# Designing a minibinder against Hexamita inflata calmodulin

The target is calmodulin from Hexamita inflata.

Target sequence: MSYSKILFEKYDTNKDLKLQIDEVEKSLIDLGKSYTKQEIAILIKAFDENDNGALEFEEFDQLCYAVEQIGSMQLEEVLFYRADKDRNGTIDQDEYLDLMIKMKLQYSKEQLLKFAKGICGDDVEIEPQQFKTIVRTIKSATK

Starting binder sequence: SLREIIENSSDEELIELLKYFDEDDYKEYAEFLKSLKDEKLKYRYGRVIMKGLEKGIVPEKYAYFVLKQLLVN

A model of the two together, with the target as the first chain:
Amino acid sequence: MSYSKILFEKYDTNKDLKLQIDEVEKSLIDLGKSYTKQEIAILIKAFDENDNGALEFEEFDQLCYAVEQIGSMQLEEVLFYRADKDRNGTIDQDEYLDLMIKMKLQYSKEQLLKFAKGICGDDVEIEPQQFKTIVRTIKSATK
Amino acid sequence: SLREIIENSSDEELIELLKYFDEDDYKEYAEFLKSLKDEKLKYRYGRVIMKGLEKGIVPEKYAYFVLKQLLVN
């Protein structure tokens, strides 16, 4: 039994087969990762494939794997790992927009695309530091 | 004026000038960026800030403050 499965069963206390924000937080603490509630909410949105506001086991397993692969606690690095589906070290336009739409921000798809082009150029191939800048700038503008 | 210096500098010259920017200079840069109607010029001057950040010249908080002008119309 994988450690993510053990954590999922431990913290799915109402046995509805999904973890809510507080349960995900506790699970990540057991993995040695301390994120703020705001950061946990962002991670849930990024990994919540069916958009139900909670993480089912497959989604939670992917989050645990991503968090362990990164080794650091920086939210932006975990999100980059989630978005970079082919592991080529950059995020293309489709990967970027797919992730950013999941965040349910107040910005349109067109605004988000124009912003990325202003940071990385017209051929959207987003490098890790550029992506960190994108995420942190949006956080500062949104509150 | 700082606006005239920005407009008459190459990208490389402007990146070097960023080493001397204080907070008020970054605020003026942000207002300059906000005032531009040509999106390609906005992108150009936004990338100058991004390159300055990548080189360790521009402090992160000022980069984010300036670059958020690319999110608003």
């Amino acid at each position: 039994m994988s450690y993510s499965k053990i954590l999922f069963e431990k913290y799915d206390t109402n046995k509805d087969l999904k973890l809510q924000i507080d349960e995900v937080e506790k699970s990540l603490i057991d993995l040695g990762k301390s994120y703020t509630k705001q950061e946990i909410a962002i991670l849930i949105k990024a990994f919540d494939e069916n958009d139900n506001g909670a993480l089912e086991f497959e989604e939670f397993d992917q989050l645990c794997y991503a968090v362990e692969q990164i080794g650091s606690m920086q939210l932006e690095e975990v999100l980059f790992y989630r978005a970079d589906k082919d592991r080529n070290g950059t995020i293309d336009q489709d990967e970027y927009l797919d992730l950013m739409i999941k965040m349910k921000l107040q910005y349109s798809k067109e605004q988000l695309l124009k912003f990325a082009k202003g940071i990385c150029g017209d051929d959207v191939e987003i490098e890790p530091q550029q992506f960190k800048t994108i995420v942190r700038t949006i956080k500062s503008a949104t509150k | 004026s700082l606006r005239e210096i920005i407009e008459n500098s190459s990208d490389e010259e402007l990146i070097e000038l960023l080493k001397y920017f204080d907070e008020d200079d970054y605020k003026e840069y942000a207002e300059f960026l906000k005032s531009l109607k040509d999106e390609k010029l906005k992108y150009r001057y936004g990338r100058v800030i991004m390159k300055g950040l990548e080189k360790g010249i521009v402090p992160e908080k000022y980069a984010y403050f300036v670059l958020k002008q690319l999110l608003v119309n």

All binding outcomes here are computed from predicted structures, and nothing is measured.

## Trial 1

In the binder, p.Tyr43Ala/p.Leu53Asn/p.Glu54Thr/p.Leu71Thr is predicted to be very harmful, so the starting design remains the running best. The variant cannot be placed reliably on the target. Before substitution, Tyr43 and Leu53 in binder helix 4 lie against target Lys114/Gly118 and Thr133, respectively, while Leu71 in helix 5 meets target Tyr107, Phe115 and Ile138. Smaller or more polar replacements plausibly give up too much nonpolar surface.

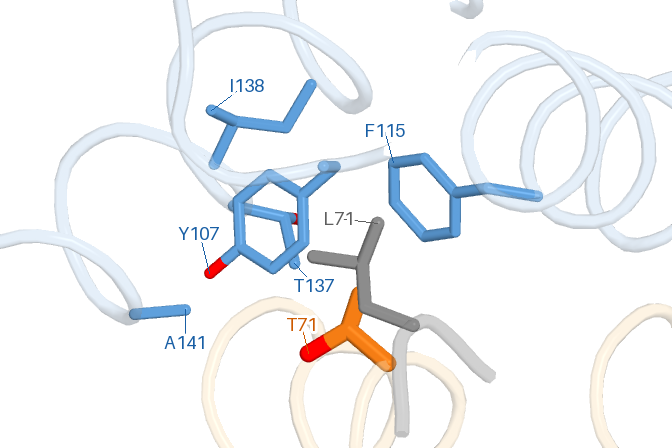
Binder p.Leu71Thr overlaid on the earlier pose near target Tyr107, Phe115 and Ile138, with the old side chain gray, the new one orange and target residues blue. The close-ups each come from a single predicted structure, whose polar contacts are dashed; the discussion ignores those that don't recur across predictions.

## Trial 2

With p.Glu39Ser/p.Glu54Ile/p.Lys68Arg, predicted affinity decreases sharply, and no dependable binding pose emerges. Serine cannot reproduce the salt bridge from binder Glu39 to target Lys114, which may contribute. Arginine keeps the charge beside target Ala141, and isoleucine removes a negative charge near target Glu127, but the separate effects are unknown.

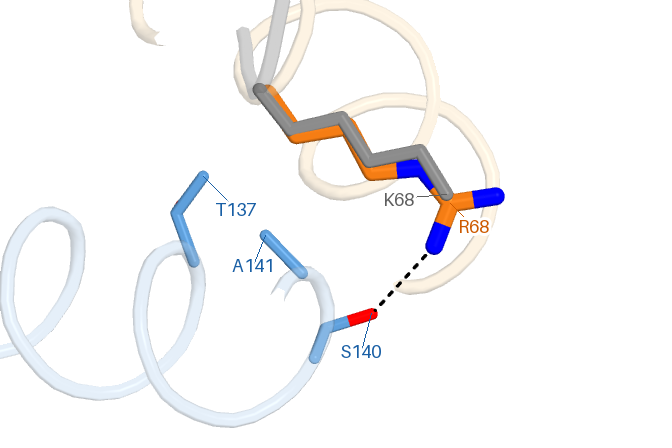
Binder p.Lys68Arg near target Thr137, Ser140 and Ala141.

## Trial 3

The combination p.Leu53Trp/p.Glu54Gln/p.Tyr64His/p.Asn73Ser is expected to hurt badly. The binder's placement becomes uncertain. Its Leu53 and Tyr64 both touch target Thr133, so bulky tryptophan and smaller histidine may disturb the same patch. The terminal Asn73 has no consistent contact to lose.

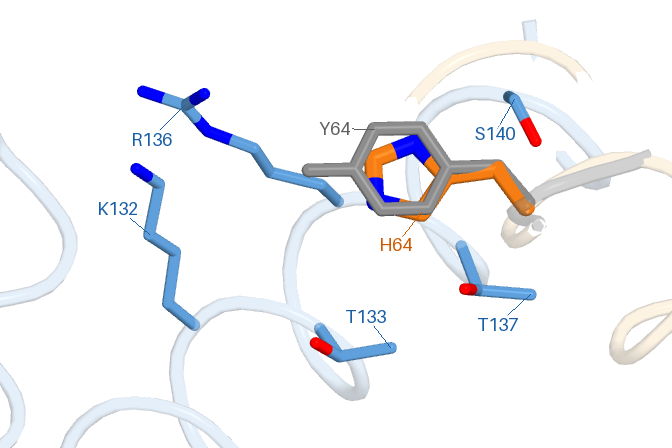
Binder p.Tyr64His overlaid on the earlier pose near target Thr133 and Arg136.

## Trial 4

The set p.Tyr43Asp/p.Tyr64Thr/p.Lys68Phe is computed to be favorable and becomes the running best. In binder helix 5, Phe68 covers target Thr137 as well as Ala141, and Thr64 trades target Thr133 for Thr137 while keeping Arg136. Asp43 still touches target Gly118, but loses Lys114 and sits near the like-charged Asp122. Better packing around target Thr137 may outweigh that drawback.

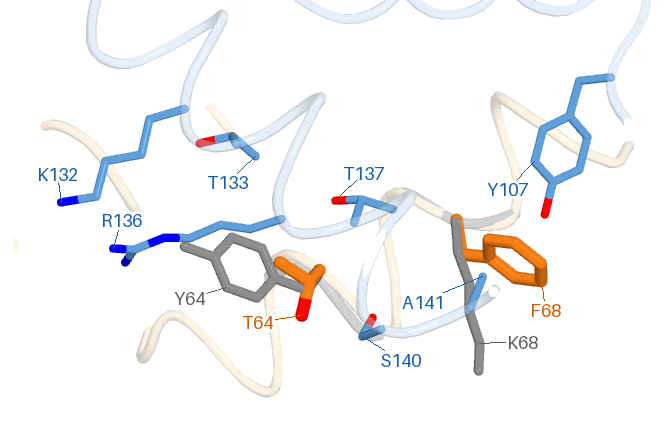
Binder p.Tyr64Thr/p.Lys68Phe near target Arg136, Thr137 and Ala141.

## Trial 5

Predicted affinity increases with p.Met50Gln/p.Leu67Phe/p.Phe68Ile/p.Val72Asn, and this variant takes over as the running best. Binder Gln50 keeps much of methionine's packing and adds a hydrogen bond to target Thr133. Phe67 rests against target Ile119, Thr133 and Thr137, where leucine made only glancing contact. Asn72 hydrogen-bonds to target Tyr107, which valine's side chain cannot do. These gains probably offset the lighter contact of Ile68, though none is tested alone.

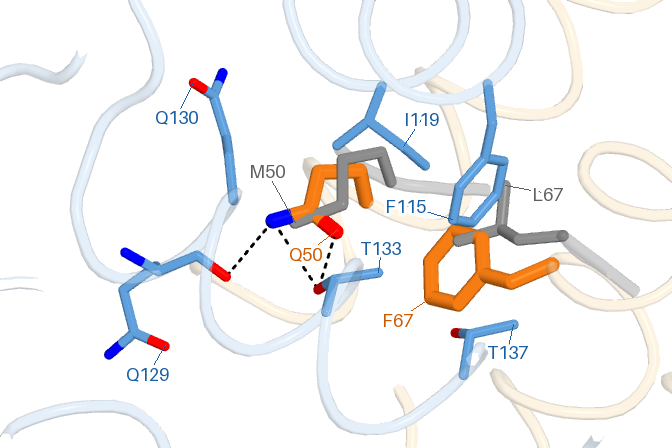
Binder p.Met50Gln/p.Leu67Phe near target Ile119, Gln130, Thr133 and Thr137.

## Trial 6

The substitutions p.Arg47Tyr/p.Glu60Arg/p.Asn72Gln are together computed to be unfavorable, leaving the trial 5 design as the running best. Binder Glu60 forms salt bridges with target Lys132 and Arg136, whereas Arg60 brings a positive charge close to Arg136. The longer Gln72 loses the hydrogen bond to target Tyr107. Tyr47 keeps a backbone link to target Gly118 but lacks arginine's bond to the Lys117 backbone. Any of these changes could contribute.

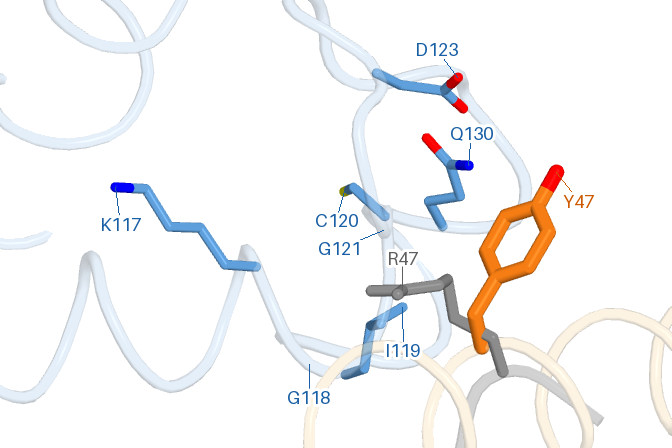
Binder p.Arg47Tyr near target Lys117, Gly118, Cys120 and Gly121.

## Trial 7

For p.Gln50Lys/p.Leu71Tyr/p.Asn73Tyr, the prediction is a large decrease in affinity. The modelled complex is too uncertain to read. Lysine puts a charge where binder Gln50 fits among target Ile119, Gln130 and Thr133. Tyrosine may be too large for the space Leu71 occupies beside target Tyr107 and Phe115.

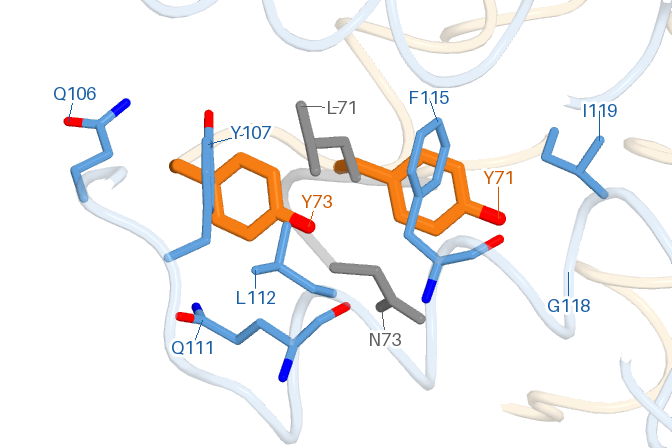
Binder p.Leu71Tyr/p.Asn73Tyr overlaid on the earlier pose near target Tyr107, Gln111 and Phe115.

## Trial 8

Introducing p.Glu39Leu/p.Leu53Gln/p.Glu54Asp/p.Asn72Phe is predicted to be very harmful. No convincing pose is found. Binder Leu39 cannot form glutamate's salt bridge to target Lys114, and the Phe72 side chain cannot hydrogen-bond to target Tyr107. Losing both polar links is one possible cause.

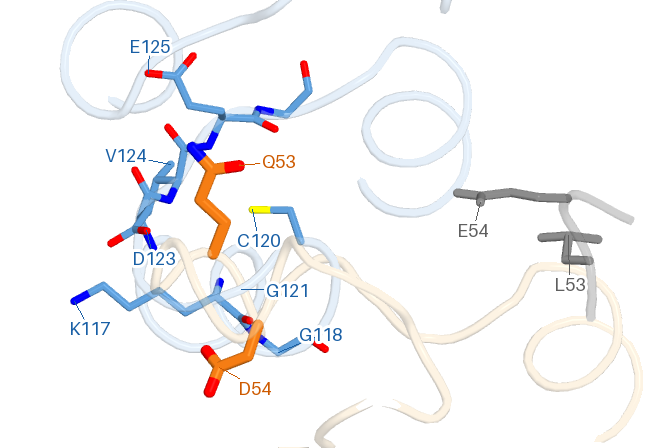
Binder p.Leu53Gln/p.Glu54Asp overlaid on the earlier pose near target Cys120, Gly121 and Glu125.

## Trial 9

The variant p.Asp43Lys/p.Glu60Arg/p.Ile68Ala is computed to be strongly unfavorable, and its position on the target is unresolved. As in trial 6, binder Arg60 replaces an acid that pairs with target Lys132 and Arg136. Lys43 reverses another charge, beside target Gly118, and Ala68 shortens a side chain that only grazed the target. Repulsion may contribute, but the shared arginine is not isolated.

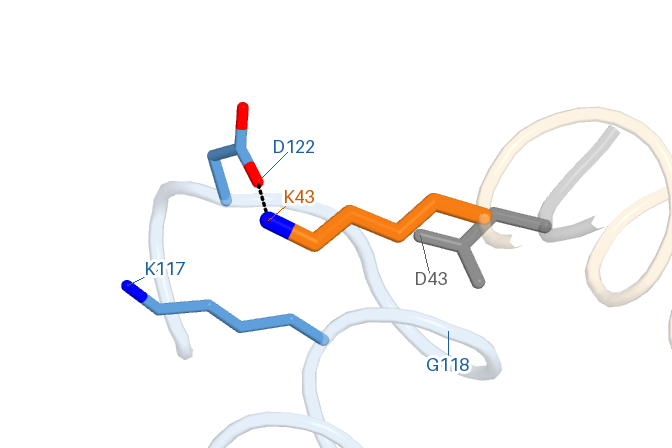
Binder p.Asp43Lys near target Lys117, Gly118 and Asp122.

## Trial 10

Together, p.Lys42Leu/p.Asp43Tyr/p.Thr64Ile are expected to help, and they are carried into a new running best. Binder Leu42 meets target Lys114, where lysine had no lasting contact. The restored Tyr43 spreads across target Lys114, Lys117 and Asp122. Ile64 lies against target Arg136 and Thr137, whereas threonine only brushed Ser140. Lysine and arginine have long hydrocarbon stems, so nonpolar packing against these charged residues is a reasonable explanation.

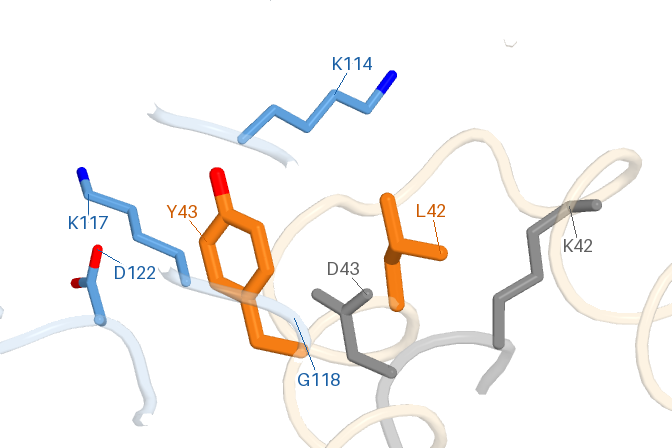
Binder p.Lys42Leu/p.Asp43Tyr near target Lys114, Lys117 and Asp122.

## Trial 11

With p.Tyr43Asn/p.Glu60Gln/p.Leu71Tyr, predicted affinity decreases steeply. The model offers no trustworthy arrangement of the chains. Binder Asn43 lacks tyrosine's broad ring, Gln60 lacks the charge that pairs with target Arg136, and Tyr71 may again crowd target Tyr107 and Phe115.

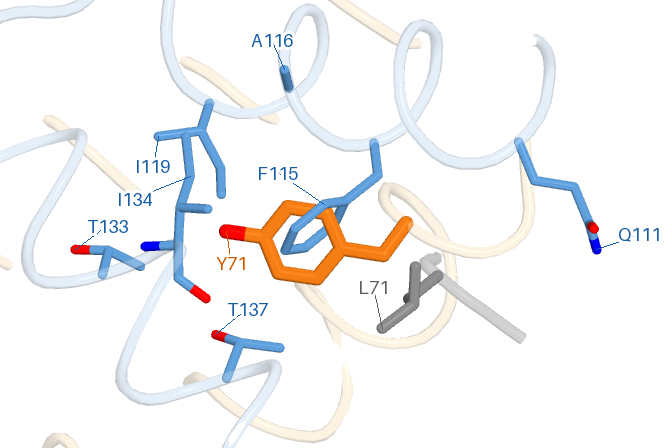
Binder p.Leu71Tyr overlaid on the earlier pose near target Gln111, Phe115 and Ile119.

## Trial 12

The change p.Glu39Phe/p.Glu60Leu/p.Leu71Asp is expected to hurt severely, again leaving the pose in doubt. Binder Glu39 now only skims target Lys114, so the other positions are likelier causes. Leu60 cannot form a salt bridge with target Arg136, and Asp71 brings a charge to an aromatic patch, where shedding its surrounding water would be costly.

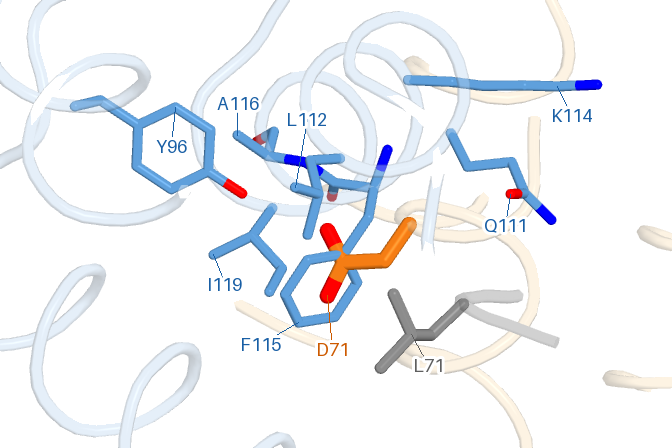
Binder p.Leu71Asp overlaid on the earlier pose near target Leu112, Lys114 and Phe115.

## Trial 13

Combining p.Arg47His/p.Ile68Leu/p.Leu71Phe is computed to be highly unfavorable. Yet binder Phe71 keeps target Tyr107 and Phe115 and adds Ile138 and Ala141, while Leu68 adds target Thr137. His47 gains a hydrogen bond to the target Ile119 backbone. Although binder Phe67 shifts from target Thr137 to Phe115 and position 47 loses Gly121, the contacts do not explain so large a decline.

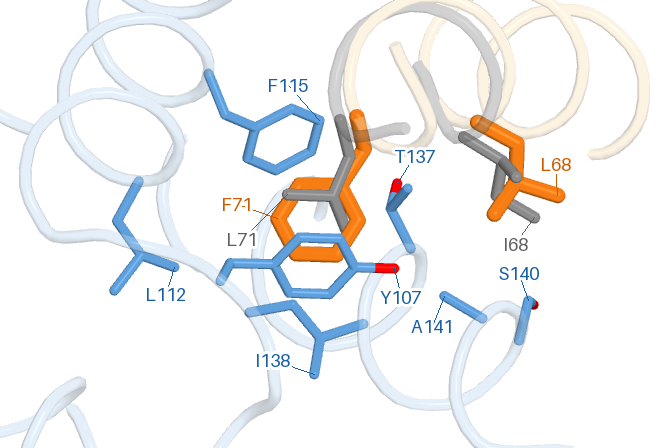
Binder p.Ile68Leu/p.Leu71Phe near target Tyr107, Phe115, Ile138 and Ala141.

## Trial 14

The set p.Tyr43Glu/p.Glu54Lys/p.Asn73Asp is predicted to be markedly harmful. Binder Glu43 makes only faint contact where tyrosine packed, and Lys54 gives up target Gln129 while scarcely reaching Glu127. Asp73 remains marginal. The unchanged Gln50 and Asn72 also lose their hydrogen bonds to target Thr133 and Tyr107, suggesting a disturbance well beyond the substituted positions.

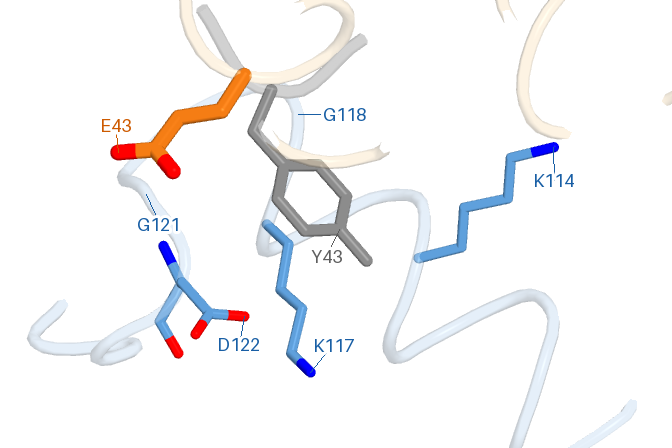
Binder p.Tyr43Glu near target Lys114, Lys117 and Asp122.

## Trial 15

Predicted affinity decreases greatly with p.Tyr43Gln/p.Arg47Phe/p.Phe67Tyr/p.Ile68Leu. Binder Gln43 hydrogen-bonds to target Asp122, but neither it nor Leu42 now packs against Lys114. Phe47 loses target Gly121, and Gln50 and Leu53 lose their packing against target Thr133. Tyr67 keeps phenylalanine's partners and Leu68 adds target Thr137, so a looser fit along binder helix 4 may be responsible.

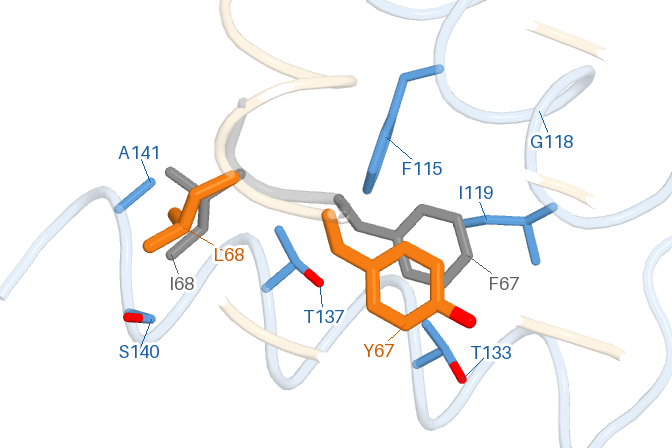
Binder p.Phe67Tyr/p.Ile68Leu near target Ile119, Thr133, Thr137 and Ser140.

## Trial 16

The variant p.Gln50Leu/p.Asn72Asp/p.Asn73Thr is expected to hurt considerably. Binder Leu50 cannot make glutamine's hydrogen bond to target Thr133 and only brushes the surrounding residues. Asp72 keeps the bond to target Tyr107, and Thr73 stays peripheral. Elsewhere, binder Tyr43 loses target Lys114 and Arg47 loses its backbone bond to target Gly118. Shorter, branched leucine may fit poorly, although the added charge at 72 could also matter.

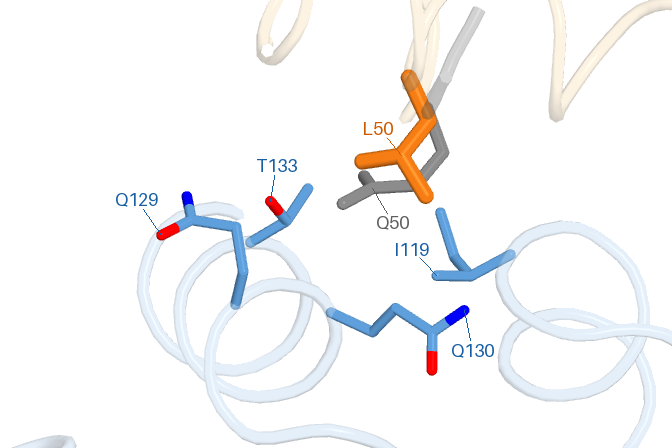
Binder p.Gln50Leu near target Ile119, Gln130 and Thr133.

## What the target wants

The overall best design comes from trial 10. It has a confidently modelled interface and far higher predicted affinity than the start, from which it differs by p.Lys42Leu/p.Met50Gln/p.Tyr64Ile/p.Leu67Phe/p.Lys68Ile/p.Val72Asn.

Final binder sequence: SLREIIENSSDEELIELLKYFDEDDYKEYAEFLKSLKDEKLLYRYGRVIQKGLEKGIVPEKYAIFVFIQLLNN

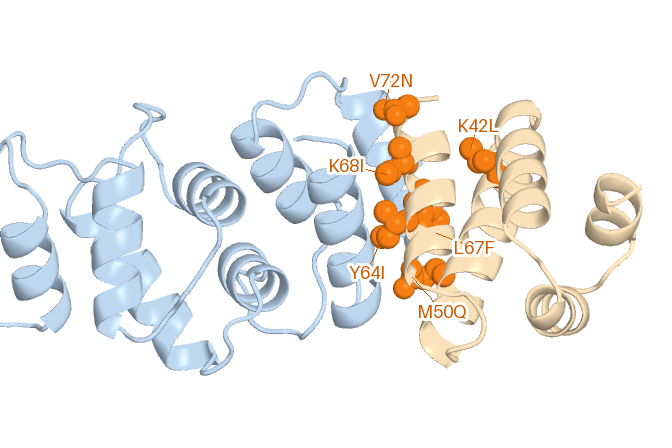
The final complex, with the target pale blue, the binder pale orange and side chains that differ from the start as orange spheres.

Because substitutions come in groups, preferences at single positions are inferences. In binder helix 4, the predictions favor nonpolar Leu42 and aromatic Tyr43 against target Lys114, and Arg47 beside target Gly118, Cys120 and Gly121. They also favor Gln50, which both packs and hydrogen-bonds at target Thr133, with Leu53 alongside and Glu54 against target Gln129.

In helix 5, they favor acidic Glu60 opposite target Arg136, and hydrophobic Ile64, Phe67 and Ile68 along the target helix from Thr133 to Ala141. Leu70 and Leu71 cover target Phe115, and the short amide of Asn72 hydrogen-bonds to target Tyr107.

The predictions argue against removing or reversing the charge at binder position 60, putting lysine or leucine at 50, and replacing Leu71 with a polar, charged or aromatic residue. Every variant that alters Glu39, Leu53 or Glu54 is also computed to be strongly unfavorable. Smaller polar residues at 43 appear mostly in unfavorable variants, although aspartate is tolerated in one favorable combination.